# Reshaping a Helical Minibinder Against a DUF5666 Domain

The target is a DUF5666 domain-containing protein from a Gammaproteobacteria bacterium.

Target sequence: MECLPRPILTFIGIAALGVATDTSAHHSVAGQYDPSNPVTVEGTIVEVLMRNPHSRIHLDITDDAGDTQTWTLEMDDVEDMAEQGVTSETLLVGDEIVVLGFPARDGSRLLHIESFQRPSDGLEYEDD

Starting binder sequence: QREEVDALLAALTPDERREFDADFTKQRRQYLANRPNRSPGITAQVPEFLQRVIARRILKERRRRQ

This is the structural model for those sequences.
């Protein structure tokens, strides 16, 4: 019968805590979104909200069950988007886009932009 | 465009090419599964777009490490 389990558990706990705080402090996008799991979706724009610090595009996306749901695509600020030709005058309600984005970790219908293309004319956006 | 895709793919190491192939297979499958019945005349453009984005991501990751 031995009673020496404590020192190992305490040491392991301290090391794990230190690593977690370092990585989560630098990546607010990675804290809310999963960059290790980029996904590709196609959707129809139903609303474009140009604002800082993040613009938002609302998309109707049809899932594999055939159901259409509205998703929010979190974009960059207005100036970054305009540098690549994406403005409230060039990206319009009714446009169809193909998006690569990072899904929200909490399972909500929220994506963070990596890149999109409007196939009708080839307009593209890429997050740097 | 295809010339840019070819140049990007040629710049990948063998390990990076395996990463590219796995990710492109996944992203292309997701696109095809979720694709509404749209104009067929532009469908080749989307696979090339996916290839460019994936290859550029891998090259950016390499530059970050160097």

Every structure here, and every verdict on binding, comes from computation; nothing was measured in a laboratory.

## 1. Tyr31Trp

The starting binder is the first template. Its Tyr31, on helix 2, packs against the target's Val98, a strand residue. The edit Tyr31Trp exchanges one aromatic side chain for a larger one that can also hydrogen-bond.

The edit is predicted to be neutral. Trp31 still packs on Val98, and it adds packing on Thr40 and a hydrogen bond to Glu42 of the target. Elsewhere, however, the binder's Arg57 loses its salt bridge with target Glu114, which may offset the gain. The template stays as it was, with Tyr31.

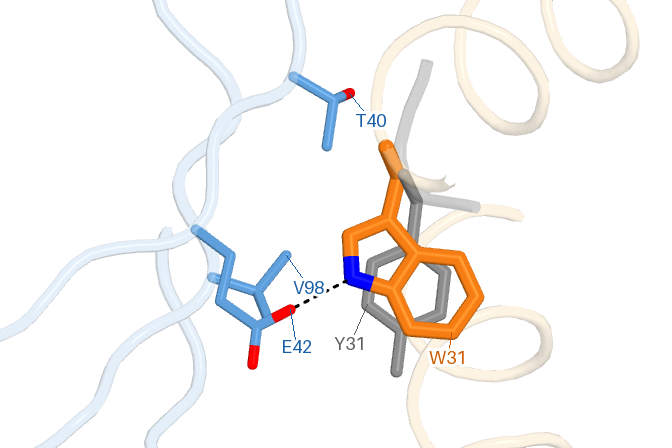
Close-up of Tyr31Trp with target residues Thr40, Glu42 and Val98; the old side chain is gray, the new one orange and the target's residues blue. The close-ups each come from a single predicted structure, whose polar contacts are dashed; the description keeps to bonds found in a majority of the models.

## 2. Arg52His

Arg52 sits on helix 3 of the binder and forms a salt bridge with Glu124 of the target. Arg52His puts a smaller side chain there, one that is mostly uncharged at neutral pH.

By the model, this design is far less likely to bind. No reliable placement on the target emerges, so His52 has no contacts that can be read. A plausible reason is that histidine answers the negative charge of Glu124 less dependably than arginine does. Arg52 is kept.

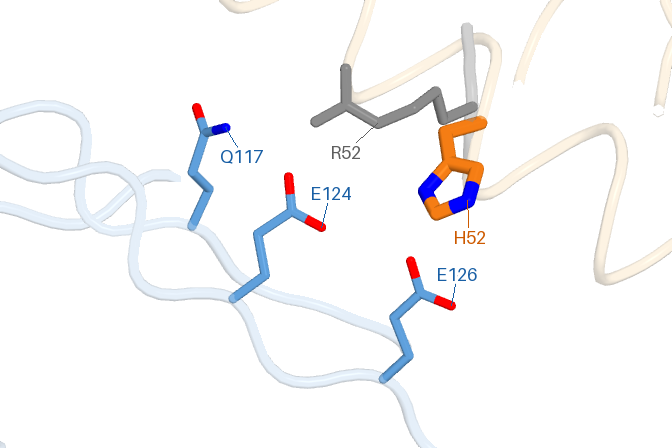
Close-up of Arg52His with target residues Gln117, Glu124 and Glu126.

## 3. Phe49Trp

Phe49, also on helix 3, lies against the target's strands, where it packs on Leu100, Ser115, Phe116, Gln117 and Glu124. Phe49Trp enlarges the aromatic surface and brings in a polar ring N–H.

This is a better predicted binder than the template. Trp49 keeps all of those contacts, extends its packing to Val98 and Val99, and hydrogen-bonds to Ser115. The larger aromatic group probably suits this mostly nonpolar patch by covering more of it. Phe49Trp is carried forward, and the template now has Trp49.

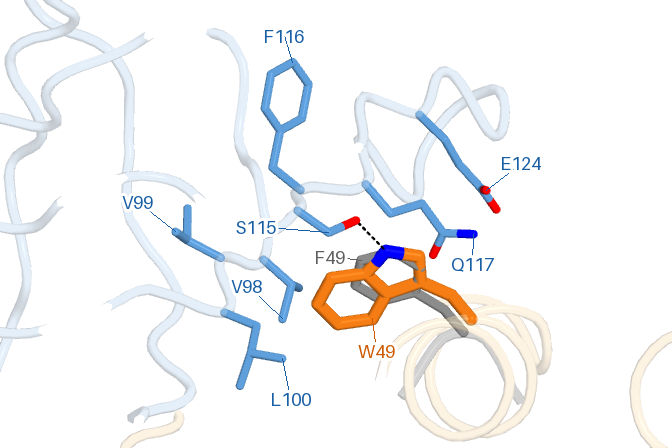
Close-up of Phe49Trp with target residues Val98, Val99, Leu100, Ser115, Phe116, Gln117 and Glu124.

## 4. Gln27Leu/Gln30Asn/Arg38Lys/Val53Asn

Four edits arrive together. On helix 2, Gln27 hydrogen-bonds to Thr40 and to the backbone of Pro38 and Thr40, and packs on Leu100, while Gln30 makes only light contact with Pro38, Val39 and Thr40. Arg38, in a loop, has no lasting contact in this template. Val53, on helix 3, packs on Leu100 and Ser115.

The combination is predicted to impair binding severely, and the model cannot settle on a pose. Leucine at 27 cannot make the hydrogen bonds of glutamine, and asparagine at 53 puts a polar group beside Leu100; either could contribute, but the design does not separate the four. None is carried forward.

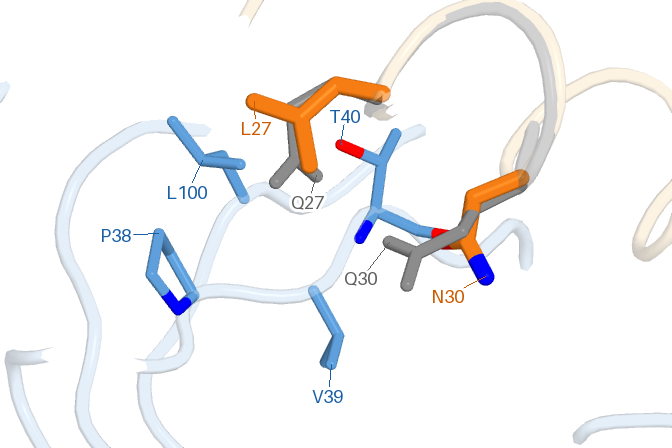
Close-up of Gln27Leu and Gln30Asn, laid onto the template's pose, with target residues Pro38, Val39, Thr40 and Leu100.

## 5. Gln30Ile

Here position 30 changes alone. Gln30 grazes Pro38, Val39 and Thr40 at the edge of the target's sheet, and Gln30Ile replaces its polar side chain with a branched, nonpolar one.

The edit is predicted to be beneficial. Yet Ile30 touches the same residues just as lightly, so the contacts explain little of the gain. Perhaps a nonpolar side chain is simply more at ease next to Pro38 and Val39. Ile30 joins Trp49 in the template.

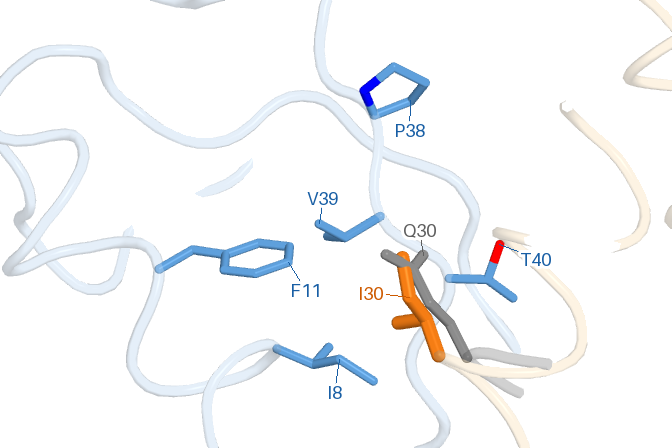
Close-up of Gln30Ile with target residues Ile8, Phe11, Pro38, Val39 and Thr40.

## 6. Arg57Phe

Arg57, on helix 3, hydrogen-bonds to the backbone of the target's Pro35 and packs on Phe102 and Glu114. Arg57Phe keeps a large side chain but removes its charge and its hydrogen-bonding ability.

The result is a much poorer predicted binder, with no dependable pose from which to read new contacts. Phenylalanine might have been expected to sit well beside Phe102, but it offers nothing to the acidic Glu114 or to the backbone of Pro35, which may be why it fares badly. Arg57 remains in the template.

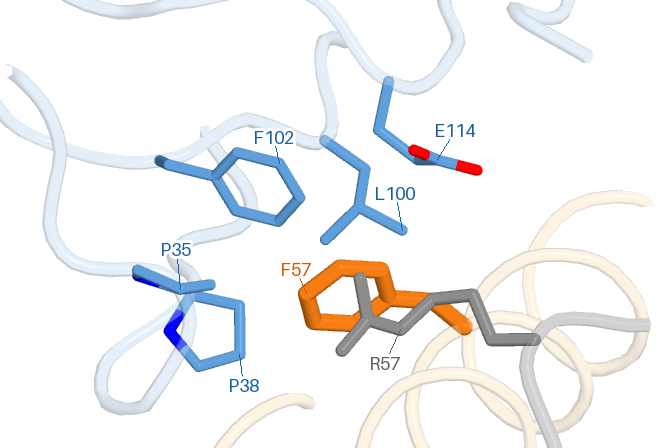
Close-up of Arg57Phe with target residues Pro35, Pro38, Leu100, Phe102 and Glu114.

## 7. Arg52Phe

Position 52 is edited again, this time to a bulky, nonpolar residue. In the current template Arg52 still holds its salt bridge with the target's Glu124.

Arg52Phe is predicted to be strongly deleterious, and once more the model offers no trustworthy pose. Like histidine before it, phenylalanine lacks arginine's full positive charge, and that shared deficit is the likeliest explanation. The template does not change.

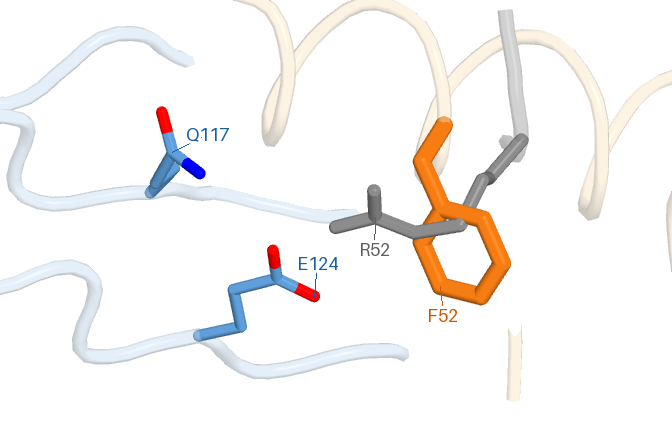
Close-up of Arg52Phe, laid onto the template's pose, with target residues Gln117 and Glu124.

## 8. Gln27Asn/Arg35Tyr/Arg52Leu/Lys60Ala

This design changes four polar or charged residues. Gln27 hydrogen-bonds to Thr40 and to the backbone of Pro38 and Thr40, and packs on Val39. Arg35, in a loop, lightly touches Glu42 and Thr62. On helix 3, Arg52 pairs with Glu124, while Lys60 forms salt bridges with Glu114 and Glu126 and hydrogen-bonds to the backbone of Asp127.

By the model, the combination is far less likely to bind, and its pose is not dependable. Three positive charges facing an acidic target surface are gone at once, a probable handicap, though the share of each edit cannot be told here. All four original residues stay.

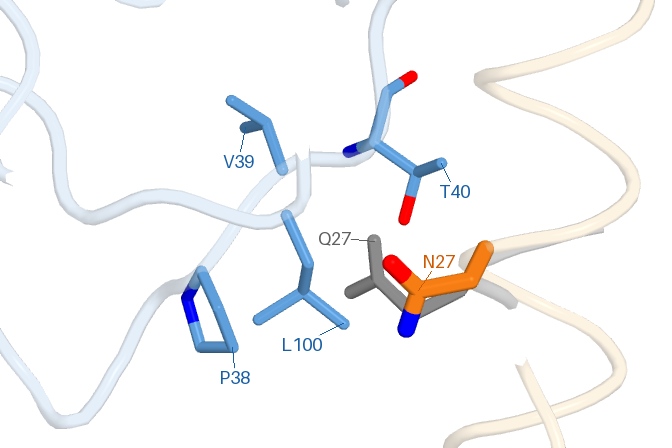
Close-up of Gln27Asn, laid onto the template's pose, with target residues Pro38, Val39, Thr40 and Leu100.

## 9. Lys26Leu/Arg38Lys/Thr43Ser/Trp49Phe

Lys26, on helix 2, hydrogen-bonds to the target's Asn37. Arg38 now forms salt bridges with Glu42 and Glu96. Thr43, on helix 3, has no lasting contact. Trp49 packs broadly, from Thr40 and Val98 across to Glu124, and hydrogen-bonds to Ser115.

Together these edits make a poorer predicted binder. Leu26 finds no steady partner, Lys38 only brushes Glu96, and Phe49 gives up the hydrogen bond along with its packing on Thr40, Val98, Val99 and Leu100. Lost polar contacts and a smaller aromatic surface both fit the decline, but the edits are not separated. The template keeps its residues.

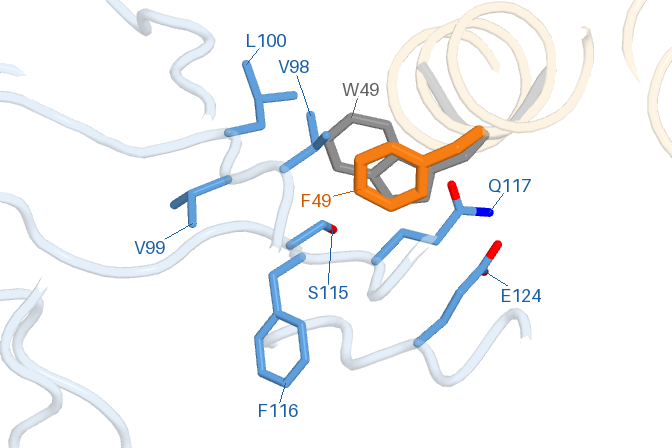
Close-up of Trp49Phe with target residues Val98, Val99, Leu100, Ser115, Phe116, Gln117 and Glu124.

## 10. Arg35Ala

Arg35 is now tested by itself. From its loop it makes only light contact with Glu42 and Thr62 of the target, and Arg35Ala trims it to a small, neutral side chain.

The edit is predicted to impair binding. Ala35 still grazes Glu42 but no longer reaches Thr62, and Lys60, at a distance, loses its salt bridge with Glu114. Removing a positive charge near the acidic Glu42 is a reasonable explanation, even though the original contact was slight. Arg35 stays.

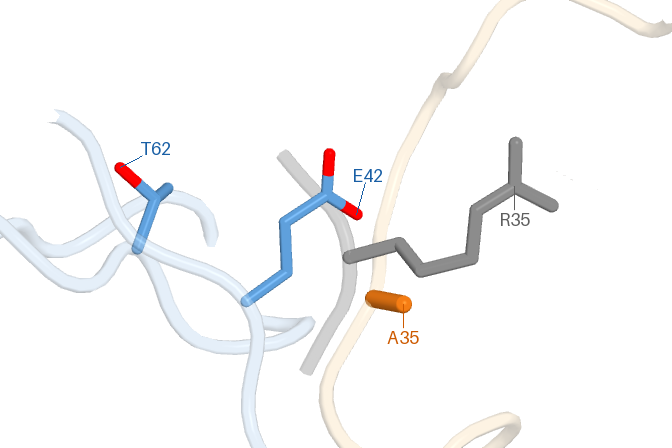
Close-up of Arg35Ala with target residues Glu42 and Thr62.

## 11. Gln27Asn

Gln27Asn also returns on its own. The two side chains carry the same amide group, but asparagine is shorter. Gln27 hydrogen-bonds to Thr40 and to the backbone of Pro38 and Thr40, and packs on Val39.

Despite its modest look, the edit is predicted to be highly deleterious. Asn27 keeps its hydrogen bonds to Thr40 but loses the one to the backbone of Pro38, as well as the packing on Val39. The shorter side chain probably cannot serve all of these neighbors at once. Gln27 is retained.

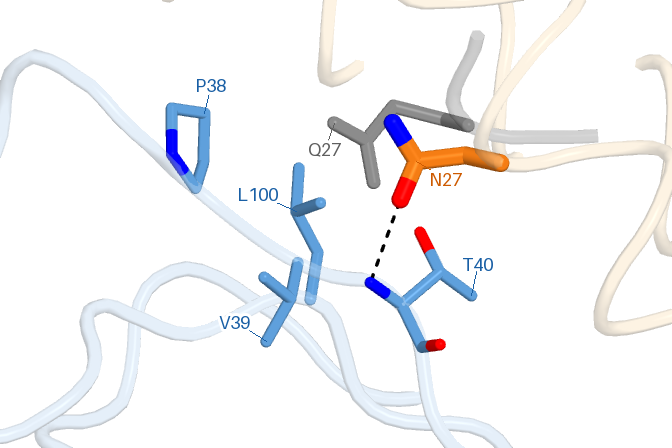
Close-up of Gln27Asn with target residues Pro38, Val39, Thr40 and Leu100.

## 12. Lys60Met

Near the end of helix 3, Lys60 forms salt bridges with Glu114 and Glu126 and hydrogen-bonds to the backbone of Asp127. Lys60Met keeps a long, flexible side chain but takes away the charge.

The design is a far poorer predicted binder, and the model proposes no pose worth trusting. Since methionine is also long, the loss of charge opposite acidic residues is the more likely cause than any loss of length. Lys60 stays in place.

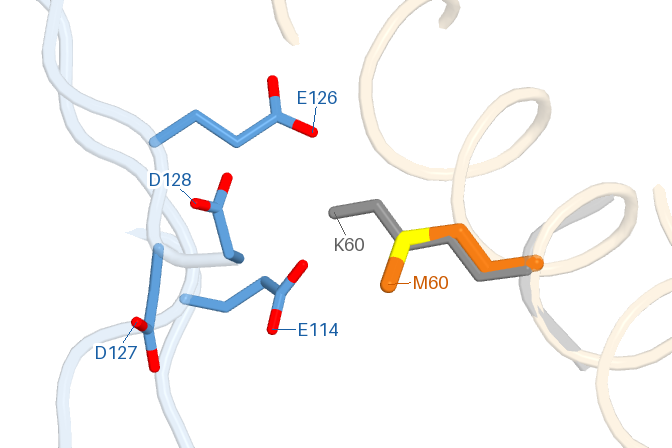
Close-up of Lys60Met, laid onto the template's pose, with target residues Glu114, Glu126, Asp127 and Asp128.

## 13. Asp23Ala/Lys26Arg/Tyr31Trp/Asn34Gln

All four edits fall on helix 2. Asp23 has no steady contact with the target. Lys26 hydrogen-bonds to Asn37, and Tyr31 packs on Thr40 and Val98. Asn34 lightly touches a group of residues that includes Glu42, Thr62 and Asp63.

The combination is predicted to improve binding. Arg26 keeps the bond to Asn37 and adds one to the backbone of Pro38. Trp31 gives up Val98 but hydrogen-bonds to Glu42. Gln34 packs on Glu42, its side chain hydrogen-bonds to the backbone of Glu42 and Thr62, and its own backbone bonds to that of Asp64. The longer reach of Gln34 may help, but credit cannot be assigned to any single edit. All four enter the template, alongside Ile30 and Trp49.

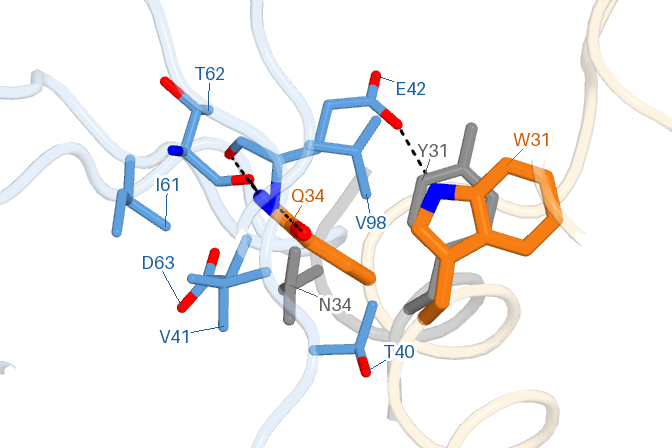
Close-up of Asn34Gln and Tyr31Trp with target residues Thr40, Val41, Glu42, Ile61, Thr62, Asp63 and Val98.

## 14. Phe24Val

Phe24 lies on helix 2 but has no steady contact with the target. Phe24Val replaces a large aromatic side chain with a small aliphatic one.

Even so, binding is predicted to suffer badly, and no confident placement results. Interface contacts do not account for this. One possibility is that Phe24 supports the binder's own fold, which a smaller side chain would do less well. Phe24 is kept.

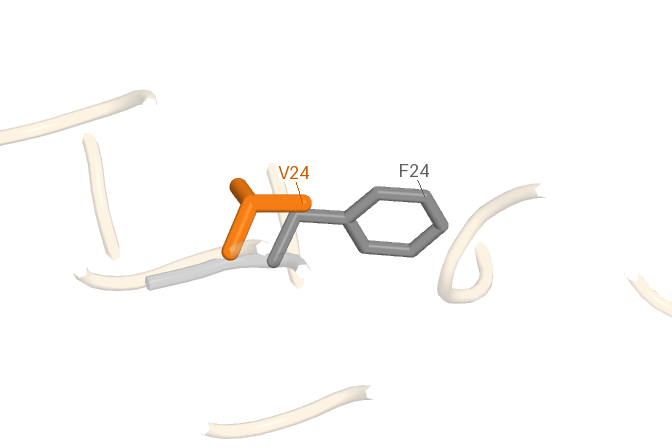
Close-up of Phe24Val, with no target residue near enough to be drawn.

## 15. Ala11Gln

Ala11 is on helix 1, away from the target, and makes no steady contact with it. Ala11Gln introduces a longer, polar side chain.

The model sees no real difference in binding. Gln11 does not make steady contact with the target either, which fits a neutral prediction. The template keeps Ala11.

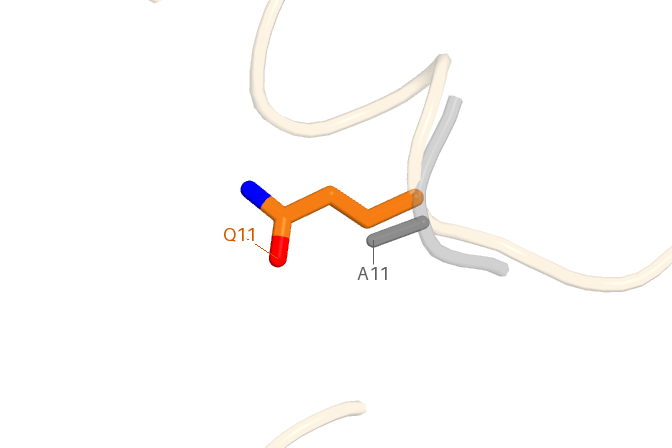
Close-up of Ala11Gln, with no target residue near enough to be drawn.

## 16. Leu50Tyr

Leu50, on helix 3 next to Trp49, packs on the target's Leu100. Leu50Tyr substitutes a bulkier aromatic side chain bearing a polar hydroxyl.

This design is much less likely to bind, by the model, and its pose cannot be relied on. The added bulk and polarity may be poorly suited to a spot where leucine meets leucine. Leu50 stays.

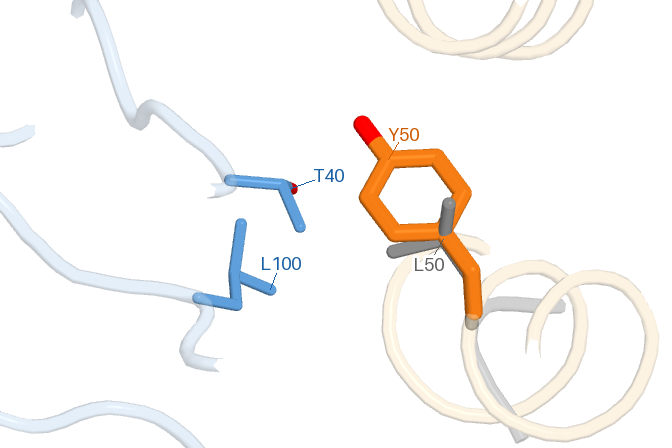
Close-up of Leu50Tyr with target residues Thr40 and Leu100.

## The final design

The best predicted binder is therefore the template set by the thirteenth design. It differs from the starting binder by Asp23Ala, Lys26Arg, Gln30Ile, Tyr31Trp, Asn34Gln and Phe49Trp, and is predicted to bind far better.

Final binder sequence: QREEVDALLAALTPDERREFDAAFTRQRRIWLAQRPNRSPGITAQVPEWLQRVIARRILKERRRRQ

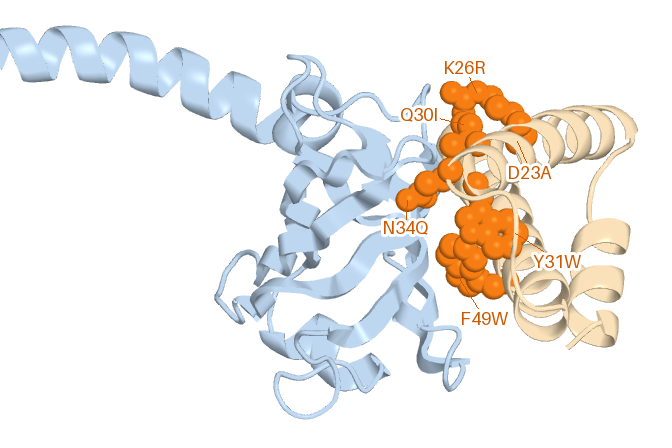
The whole final complex, with the target pale blue, the binder pale orange and the side chains that differ from the start shown as orange spheres.

## What this target wants from a binder

The predictions favor a nonpolar center ringed by positive charge. At the center, position 49 favors a large aromatic: tryptophan outranks phenylalanine when tested alone. Position 50 favors leucine over tyrosine against Leu100. At position 30, isoleucine is preferred to glutamine, though the contacts do not show why.

Around the center, the target's acidic residues call for basic partners. Arg52 faces Glu124, and neither histidine nor phenylalanine replaces it. Lys60 faces Glu126, and methionine fails there. Arg57 does not tolerate phenylalanine, and Arg35 is preferred to alanine near Glu42. Neutral side chains at these positions are best avoided.

At the sheet's edge, position 27 needs glutamine's length as well as its amide, since asparagine falls well short. Arg26, Trp31 and Gln34 belong to a favorable combination, but their separate worth is unsettled; Trp31 alone was neutral in the starting binder. Lys38 and Asn53 appeared only in unfavorable combinations, so they remain unresolved. Finally, Phe24 deserves protection although it does not touch the target, whereas position 11 appears tolerant.